A methionine flanked by lysines makes an oily spot on one helix of sulfiredoxin, our target, in a site otherwise rich in positive charge. The binder is an antibody Fv, with its heavy chain (HC) and light chain (LC) each numbered sequentially. All structures and binding outcomes here come from computation, not measurement.

Target: MLKTSRLIYLSRRMTSIHAGNITEVHEMPFSEIIRPFKPELDEKKVKSLMKTLSDPETADQVPPIDVLWITGREGGNYYYSFGGCHRYTAHQRLKSEFVKVKLVKSTVQDLRCYLGSSTPDLK

Starting design: VH: EVQLVESGGGLVKPGGSLKLSCAASGFTLKDFDVSWVRQSPEKRLEWVATILNIDGWTYYPDSVKGRFTISRDNAKNTLYLQMSSLRSDDTAIYYCTREYSPRQPKGYWGQGTILTVSS VL: DIVVTQSPKFMSTSAGDRVSITCKARQDILQFLNWYQQKPGQSPKLLIYRANKRATGVPDRFTGSGSGTDFTLTISSVQSEDVADYFCQQDFTDYYTFGAGTKLELK

The predicted pose of the binder on its target:
Amino acid sequence: MLKTSRLIYLSRRMTSIHAGNITEVHEMPFSEIIRPFKPELDEKKVKSLMKTLSDPETADQVPPIDVLWITGREGGNYYYSFGGCHRYTAHQRLKSEFVKVKLVKSTVQDLRCYLGSSTPDLK
Amino acid sequence: EVQLVESGGGLVKPGGSLKLSCAASGFTLKDFDVSWVRQSPEKRLEWVATILNIDGWTYYPDSVKGRFTISRDNAKNTLYLQMSSLRSDDTAIYYCTREYSPRQPKGYWGQGTILTVSS
Amino acid sequence: DIVVTQSPKFMSTSAGDRVSITCKARQDILQFLNWYQQKPGQSPKLLIYRANKRATGVPDRFTGSGSGTDFTLTISSVQSEDVADYFCQQDFTDYYTFGAGTKLELK
Repeated sequence: MLKTSRLIYLSRRMTSIHAGNITEVHEMPFSEIIRPFKPELDEKKVKSLMKTLSDPETADQVPPIDVLWITGREGGNYYYSFGGCHRYTAHQRLKSEFVKVKLVKSTVQDLRCYLGSSTPDLK
Repeated sequence: EVQLVESGGGLVKPGGSLKLSCAASGFTLKDFDVSWVRQSPEKRLEWVATILNIDGWTYYPDSVKGRFTISRDNAKNTLYLQMSSLRSDDTAIYYCTREYSPRQPKGYWGQGTILTVSS
Repeated sequence: DIVVTQSPKFMSTSAGDRVSITCKARQDILQFLNWYQQKPGQSPKLLIYRANKRATGVPDRFTGSGSGTDFTLTISSVQSEDVADYFCQQDFTDYYTFGAGTKLELK
């Protein structure tokens, strides 16, 4: 799990009896997320999120970050984030190894809507 | 066995340019946030540039913004600092640093390379 | 920029003494304050991160405390090898700042 490549080996843990209680949130290595745009931040919001994430009693109150999951033309997996800049930055400053995400299966064409001519060839 | 070895320091006239290098070994450079930090002759420490591992975003203080550029060559596992419009108050020892991580809570600093800006 | 102000500037003490160095941030930085030690002729070394966590290999006599704006580095029993400059540093934002340093000497 700490040795994961570009594939997500850690998903929401599904306990055998209680699988229905953990349905919408995936955890992935923070280092696998690609964020092309430098954020414009409200530092008060970032601080508030860092505080909430640092406290185990309140950490689950932070919504998962939306992540575009794109399969490249040779089967590679790519994970792009464009929204949630304050949540993303809070995790970055906390040096989080794993982050809660909502994976949205997407295409290179969807990615082109964000990056235009700067869209890389995803293999 | 993590090592950071800076090079490229020297004597430069005001207004001049110089590029510093930092060869990294014992780890993959792109997997960590890495920075340049300088120490003045008065022993004051000042952070001057960071490149983030995950997104490659760069950050600079106002004192050097627009004059300094941090970059990395992942194939050579080498960090760079391109400096231009140098001033006498840029005179310092320049350190290459690797930020600590929760898994490896040790900060790594090179031995530094000396830049002197003098007419 | 988030200014961090360190005191005292100089400290002279005897081996075995307990000493404290303070660092005050201009604004709330939660626990994101680090401490560095720089021995003569050497580059700085991380001692404490996240206000109170010892970096790898740091002796138990070094403890960090505080949060928000007020932080303290304590050396519970100063040894001769602790003669050094000590710096605090905030990494709460991507724009890091250092304190001016404290020089620790033995009498």

Each candidate is built on the baseline, the best design so far, and compared with it.

## HC 54 and 102

The candidate makes two replacements: I to W at HC position 54 and P to D at HC position 102. The isoleucine rests against target F30 and S31, the proline against target K95. The predicted effect is strongly unfavorable. No reliable pose emerges, so contacts cannot explain it, though tryptophan may be too bulky here.

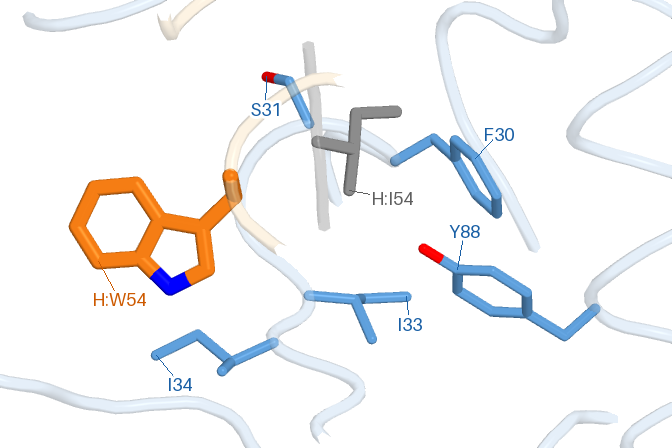
HC I to W at position 54 near target F30, S31 and Y88, with the old side chain gray, the new one orange and the target blue. In every panel, a dashed line is a polar contact in that particular model; a bond that most other predictions lack is treated as absent in the text.

## LC 92

Next is F to L at LC position 92, in CDR-L3, where the ring lies against target K47 and M50. This change increases the binder's predicted affinity and becomes the baseline. Leucine keeps both partners, and LC D28 gains a backbone hydrogen bond to target K47, although HC W57 loses its bond to target R35. A smaller hydrophobe probably lets the loop settle better against the helix.

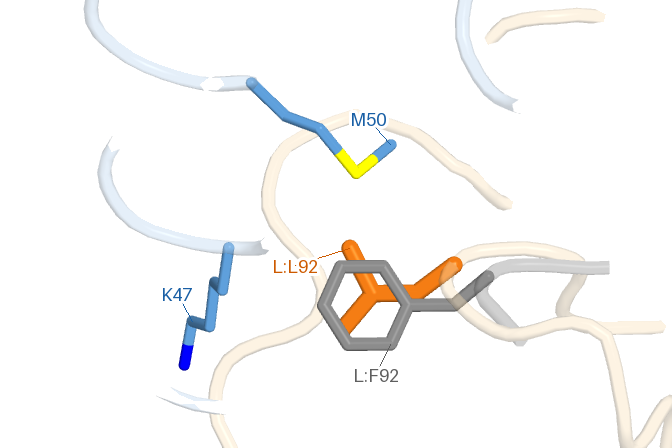
LC F to L at position 92, with target K47 and M50.

## LC 31 and 94

Here the LC takes Q to F at position 31 and D to S at position 94. Q31 hydrogen-bonds to target S54, while D94 bonds to target Q92 and forms a salt bridge with R93. With these replacements, predicted affinity falls. Phenylalanine only leans on S54, and serine hardly reaches R93. Either loss of polar pairing could be responsible.

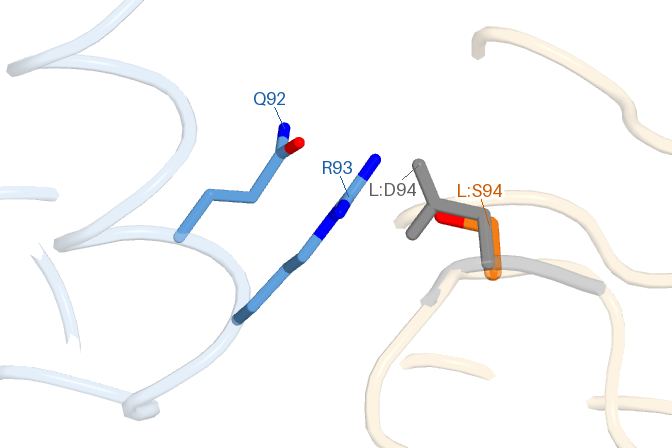
LC D to S at position 94, with target Q92 and R93.

## HC 57 and LC 93

W to E at HC position 57 comes with T to Y at LC position 93. The tryptophan covers target F37, K38 and P39, whereas the threonine just grazes target E43 and R93. For this pair, modelled binding is much lower, and no dependable pose is found. Losing the broad ring is a plausible cause, but the tyrosine may contribute.

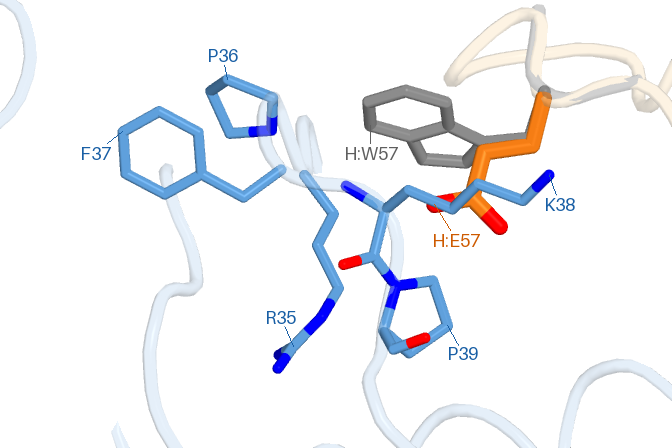
HC W to E at position 57, laid onto the earlier pose, with target R35 through P39.

## HC 100 and LC 28, 50 and 93

This candidate combines Y to S at HC position 100 with three LC replacements: D to N at position 28, R to H at position 50 and T to I at position 93. On the target, Y100 touches K95, D28 pairs with K47, R50 bonds to the L94 backbone, and T93 brushes E43 and R93. In our computational screen, the set is predicted to weaken binding greatly. Without a trustworthy pose, no single cause stands out.

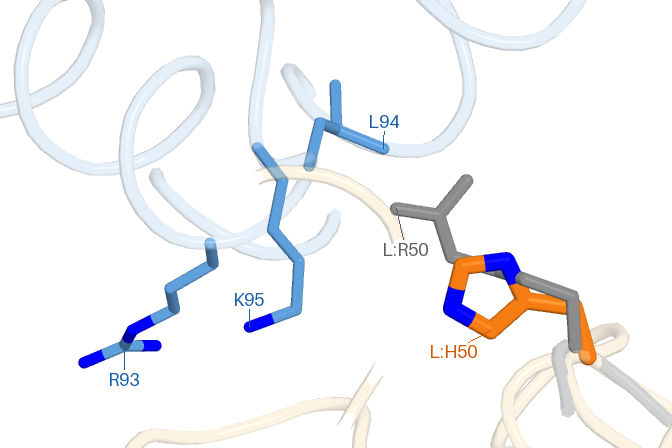
LC R to H at position 50, laid onto the earlier pose, with target R93, L94 and K95.

## HC 100 and LC 28, 50 and 92

Y to F at HC position 100 joins LC D to Y at position 28, R to L at position 50 and L to Y at position 92. The old residues meet target K95, K47, L94 and the K47/M50 patch, respectively. The prediction is very unfavorable, again with no settled pose. Stripping charges while crowding rings around K47 may be too much.

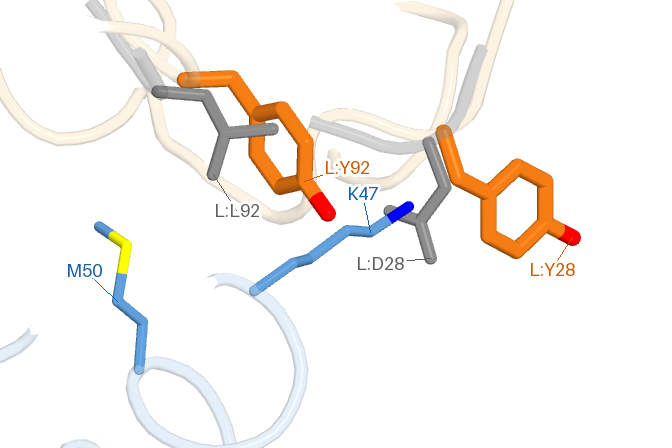
LC L to Y at position 92 and D to Y at position 28, laid onto the earlier pose, with target K47 and M50.

## HC 102

Now P to D at HC position 102 appears alone, replacing the CDR-H3 proline that sits against target K95. The change decreases the binder's predicted affinity. Despite the nearby lysine, aspartate makes no lasting contact, suggesting that this position needs nonpolar packing more than an opposite charge.

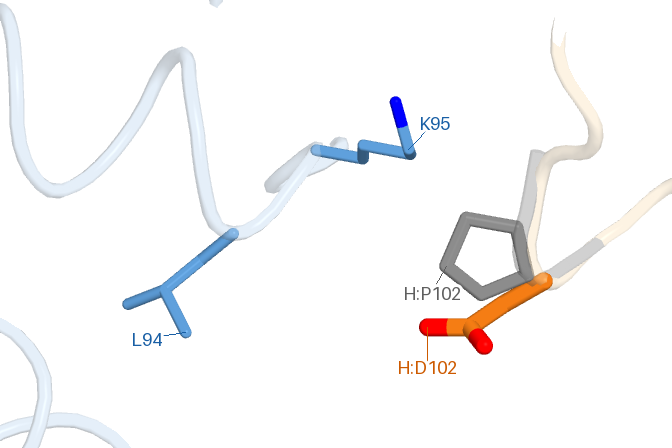
HC P to D at position 102, with target L94 and K95.

## HC 55 and 103

The HC receives D to N at position 55 and R to K at position 103. D55 hydrogen-bonds to target Y88 and the R35 backbone, and R103 forms a salt bridge with target E97. Through these replacements, predicted affinity rises, giving a new baseline. Asparagine keeps only the Y88 bond, lysine preserves the bridge, and HC D33 gains a bridge to target K95. A neutral amide may suit this spot better, but the two effects are not separated.

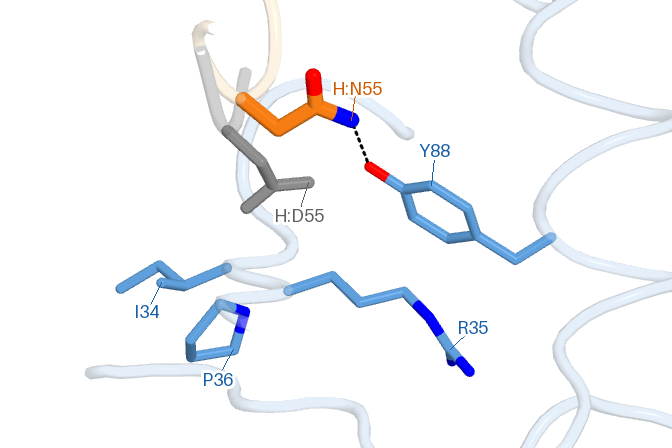
HC D to N at position 55, with target I34, R35, P36 and Y88.

## HC 54

I to N at HC position 54 replaces the side chain lying on target F30 and S31. For this replacement, predicted binding is about steady, and the baseline stays. Asparagine only skims S31, so the isoleucine's packing seems to contribute little.

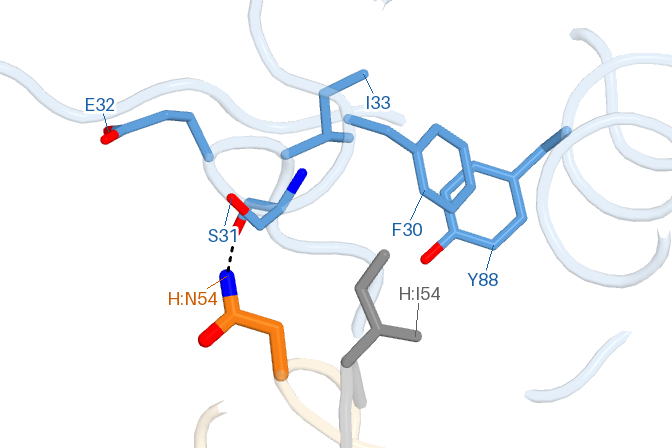
HC I to N at position 54, with target F30 through I33 and Y88.

## HC 55 and LC 28

N to D at HC position 55 is paired with D to S at LC position 28. The asparagine bonds to target Y88, and the aspartate lies along target K47. Our screen predicts far weaker binding. HC D55 regains its R35 contacts, but LC S28 keeps only the backbone bond to K47, and the HC D33 bridge to target K95 disappears. The restored charge, the lost one or both may matter.

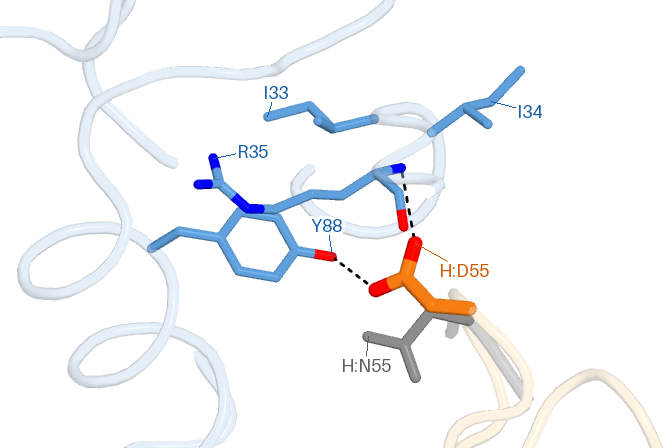
HC N to D at position 55, with target I33, I34, R35 and Y88.

## HC 55

This time it is N to Y at HC position 55, replacing the hydrogen-bond partner of target Y88. The computed effect is unfavorable. Tyrosine spreads over target I34, R35 and P36, but the Y88 bond and the HC D33 bridge are gone. The added surface apparently cannot replace a small, well-placed polar group.

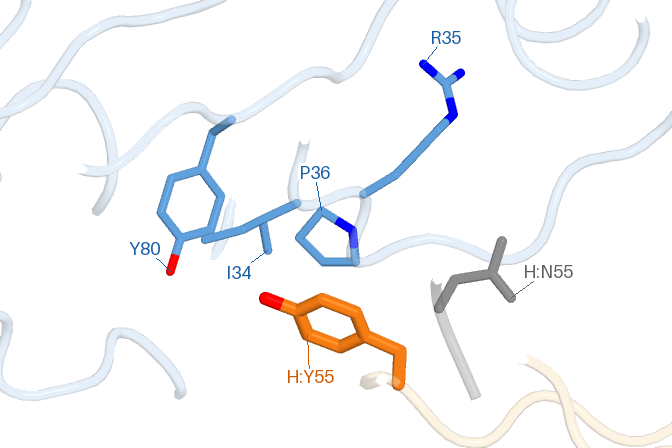
HC N to Y at position 55, with the old binder laid onto the new pose beside target I34, R35, P36 and Y80.

## HC 103 and LC 32

K to R at HC position 103 accompanies F to M at LC position 32. The lysine pairs with target E97, and the phenylalanine touches target M50 and L94. Together they hardly alter predicted affinity, and neither is carried forward. Both new residues keep those partners, so preserving charge and hydrophobicity seems sufficient.

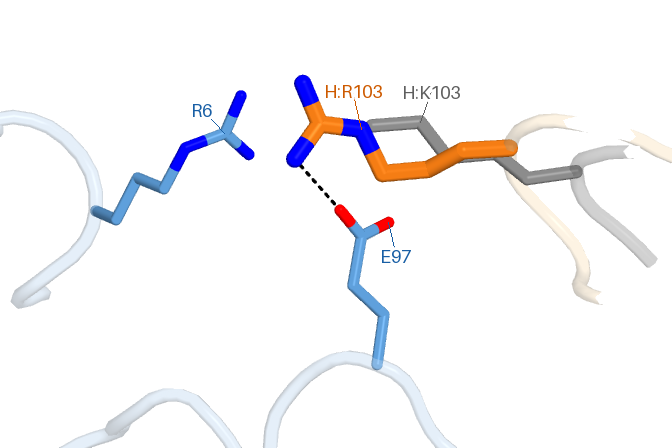
HC K to R at position 103, with target R6 and E97.

## HC 59 and LC 28

The replacements are Y to Q at HC position 59, which lies against target K38, and D to E at LC position 28, beside target K47. With them, modelled affinity falls. Glutamate keeps the K47 contacts, while glutamine nearly loses K38. That hints at the missing ring, though contacts shift elsewhere too.

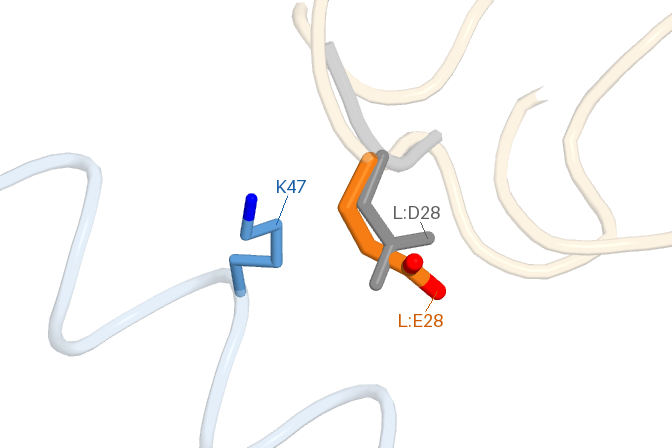
LC D to E at position 28, with target K47.

## HC 52 and 102, LC 32 and 53

The HC takes L to I at position 52 and P to M at position 102, residues touching target Q92 and K95. The LC takes F to M at position 32, against target M50 and L94, and K to N at position 53, which has no stable contact. For this set, predicted binding is higher, and all four enter the baseline.

HC I52 loosens from Q92, HC M102 keeps K95, LC M32 keeps only M50, and LC N53 remains out of contact. Meanwhile HC N55 and W57 gain bonds to the target R35 backbone. A subtle reseating, or less positive charge facing a basic site, could explain the gain, but no single replacement can be credited.

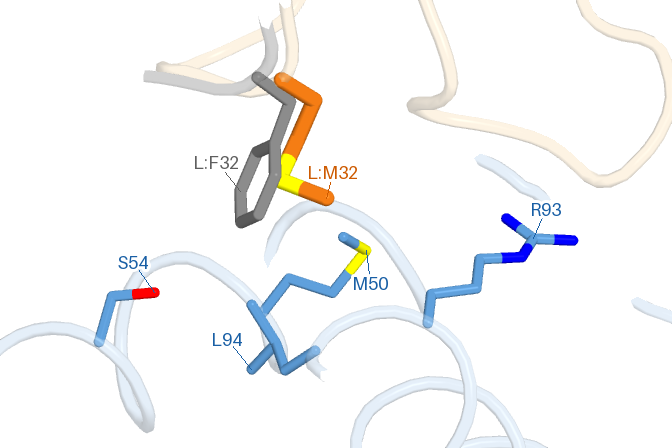
LC F to M at position 32, with target M50, S54, R93 and L94.

## HC 55, 59 and 100, LC 92

The HC gets N to T at position 55, Y to I at position 59 and Y to M at position 100, alongside L to M at LC position 92. On the target, these residues hold R35 and Y88, K38, K95, and the K47/M50 patch, respectively. The screen predicts much weaker binding. LC M92 keeps its contacts, but HC T55 loses its hydrogen bonds, I59 lets go of K38, and M100 scarcely meets K95. The HC replacements therefore look the likelier cause.

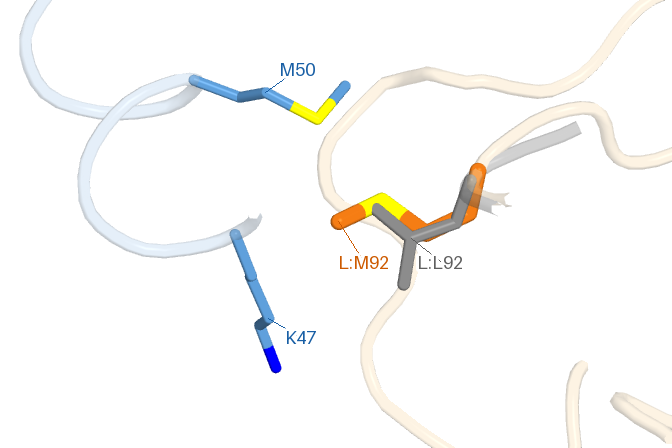
LC L to M at position 92, with target K47 and M50.

## What the predictions favor

The best design carries HC I52, N55, M102 and K103 with LC M32, N53 and L92. It has a confidently modelled interface and is predicted to bind far better than the start.

Final design: VH: EVQLVESGGGLVKPGGSLKLSCAASGFTLKDFDVSWVRQSPEKRLEWVATIININGWTYYPDSVKGRFTISRDNAKNTLYLQMSSLRSDDTAIYYCTREYSMKQPKGYWGQGTILTVSS VL: DIVVTQSPKFMSTSAGDRVSITCKARQDILQMLNWYQQKPGQSPKLLIYRANNRATGVPDRFTGSGSGTDFTLTISSVQSEDVADYFCQQDLTDYYTFGAGTKLELK

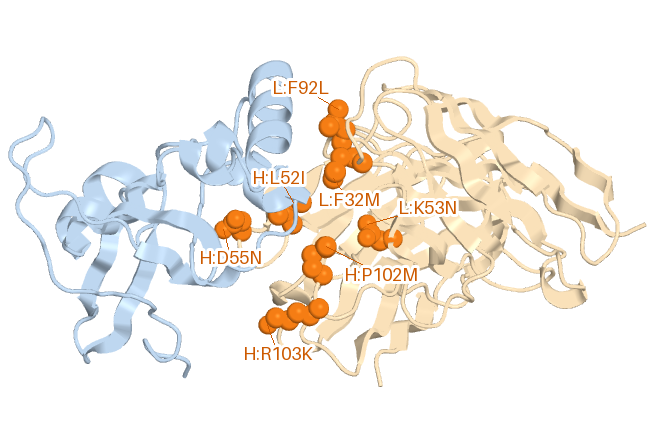
The final complex, with the target pale blue, the binder pale orange and side chains that differ from the start as orange spheres.

Around target M50, the predictions favor moderate hydrophobes at LC 30, 32 and 92, with leucine preferred to phenylalanine at 92. Along the target's R35 to P39 loop, they favor a small amide at HC 55, which also reaches Y88, and aromatic rings at HC 57 and 59. Target K95 is best met by HC Y100 and a nonpolar residue at HC 102.

The favored designs also keep LC D28 by target K47, LC D94 by R93, LC Q31 by S54, LC R50 by the L94 backbone, and a positive HC 103 by E97, though this evidence comes from combined replacements. HC 54 tolerates a small polar residue. Avoid tyrosine at HC 55 and aspartate at HC 102, be wary of added bulk at HC 54, and do not assume that a basic site rewards every new acid.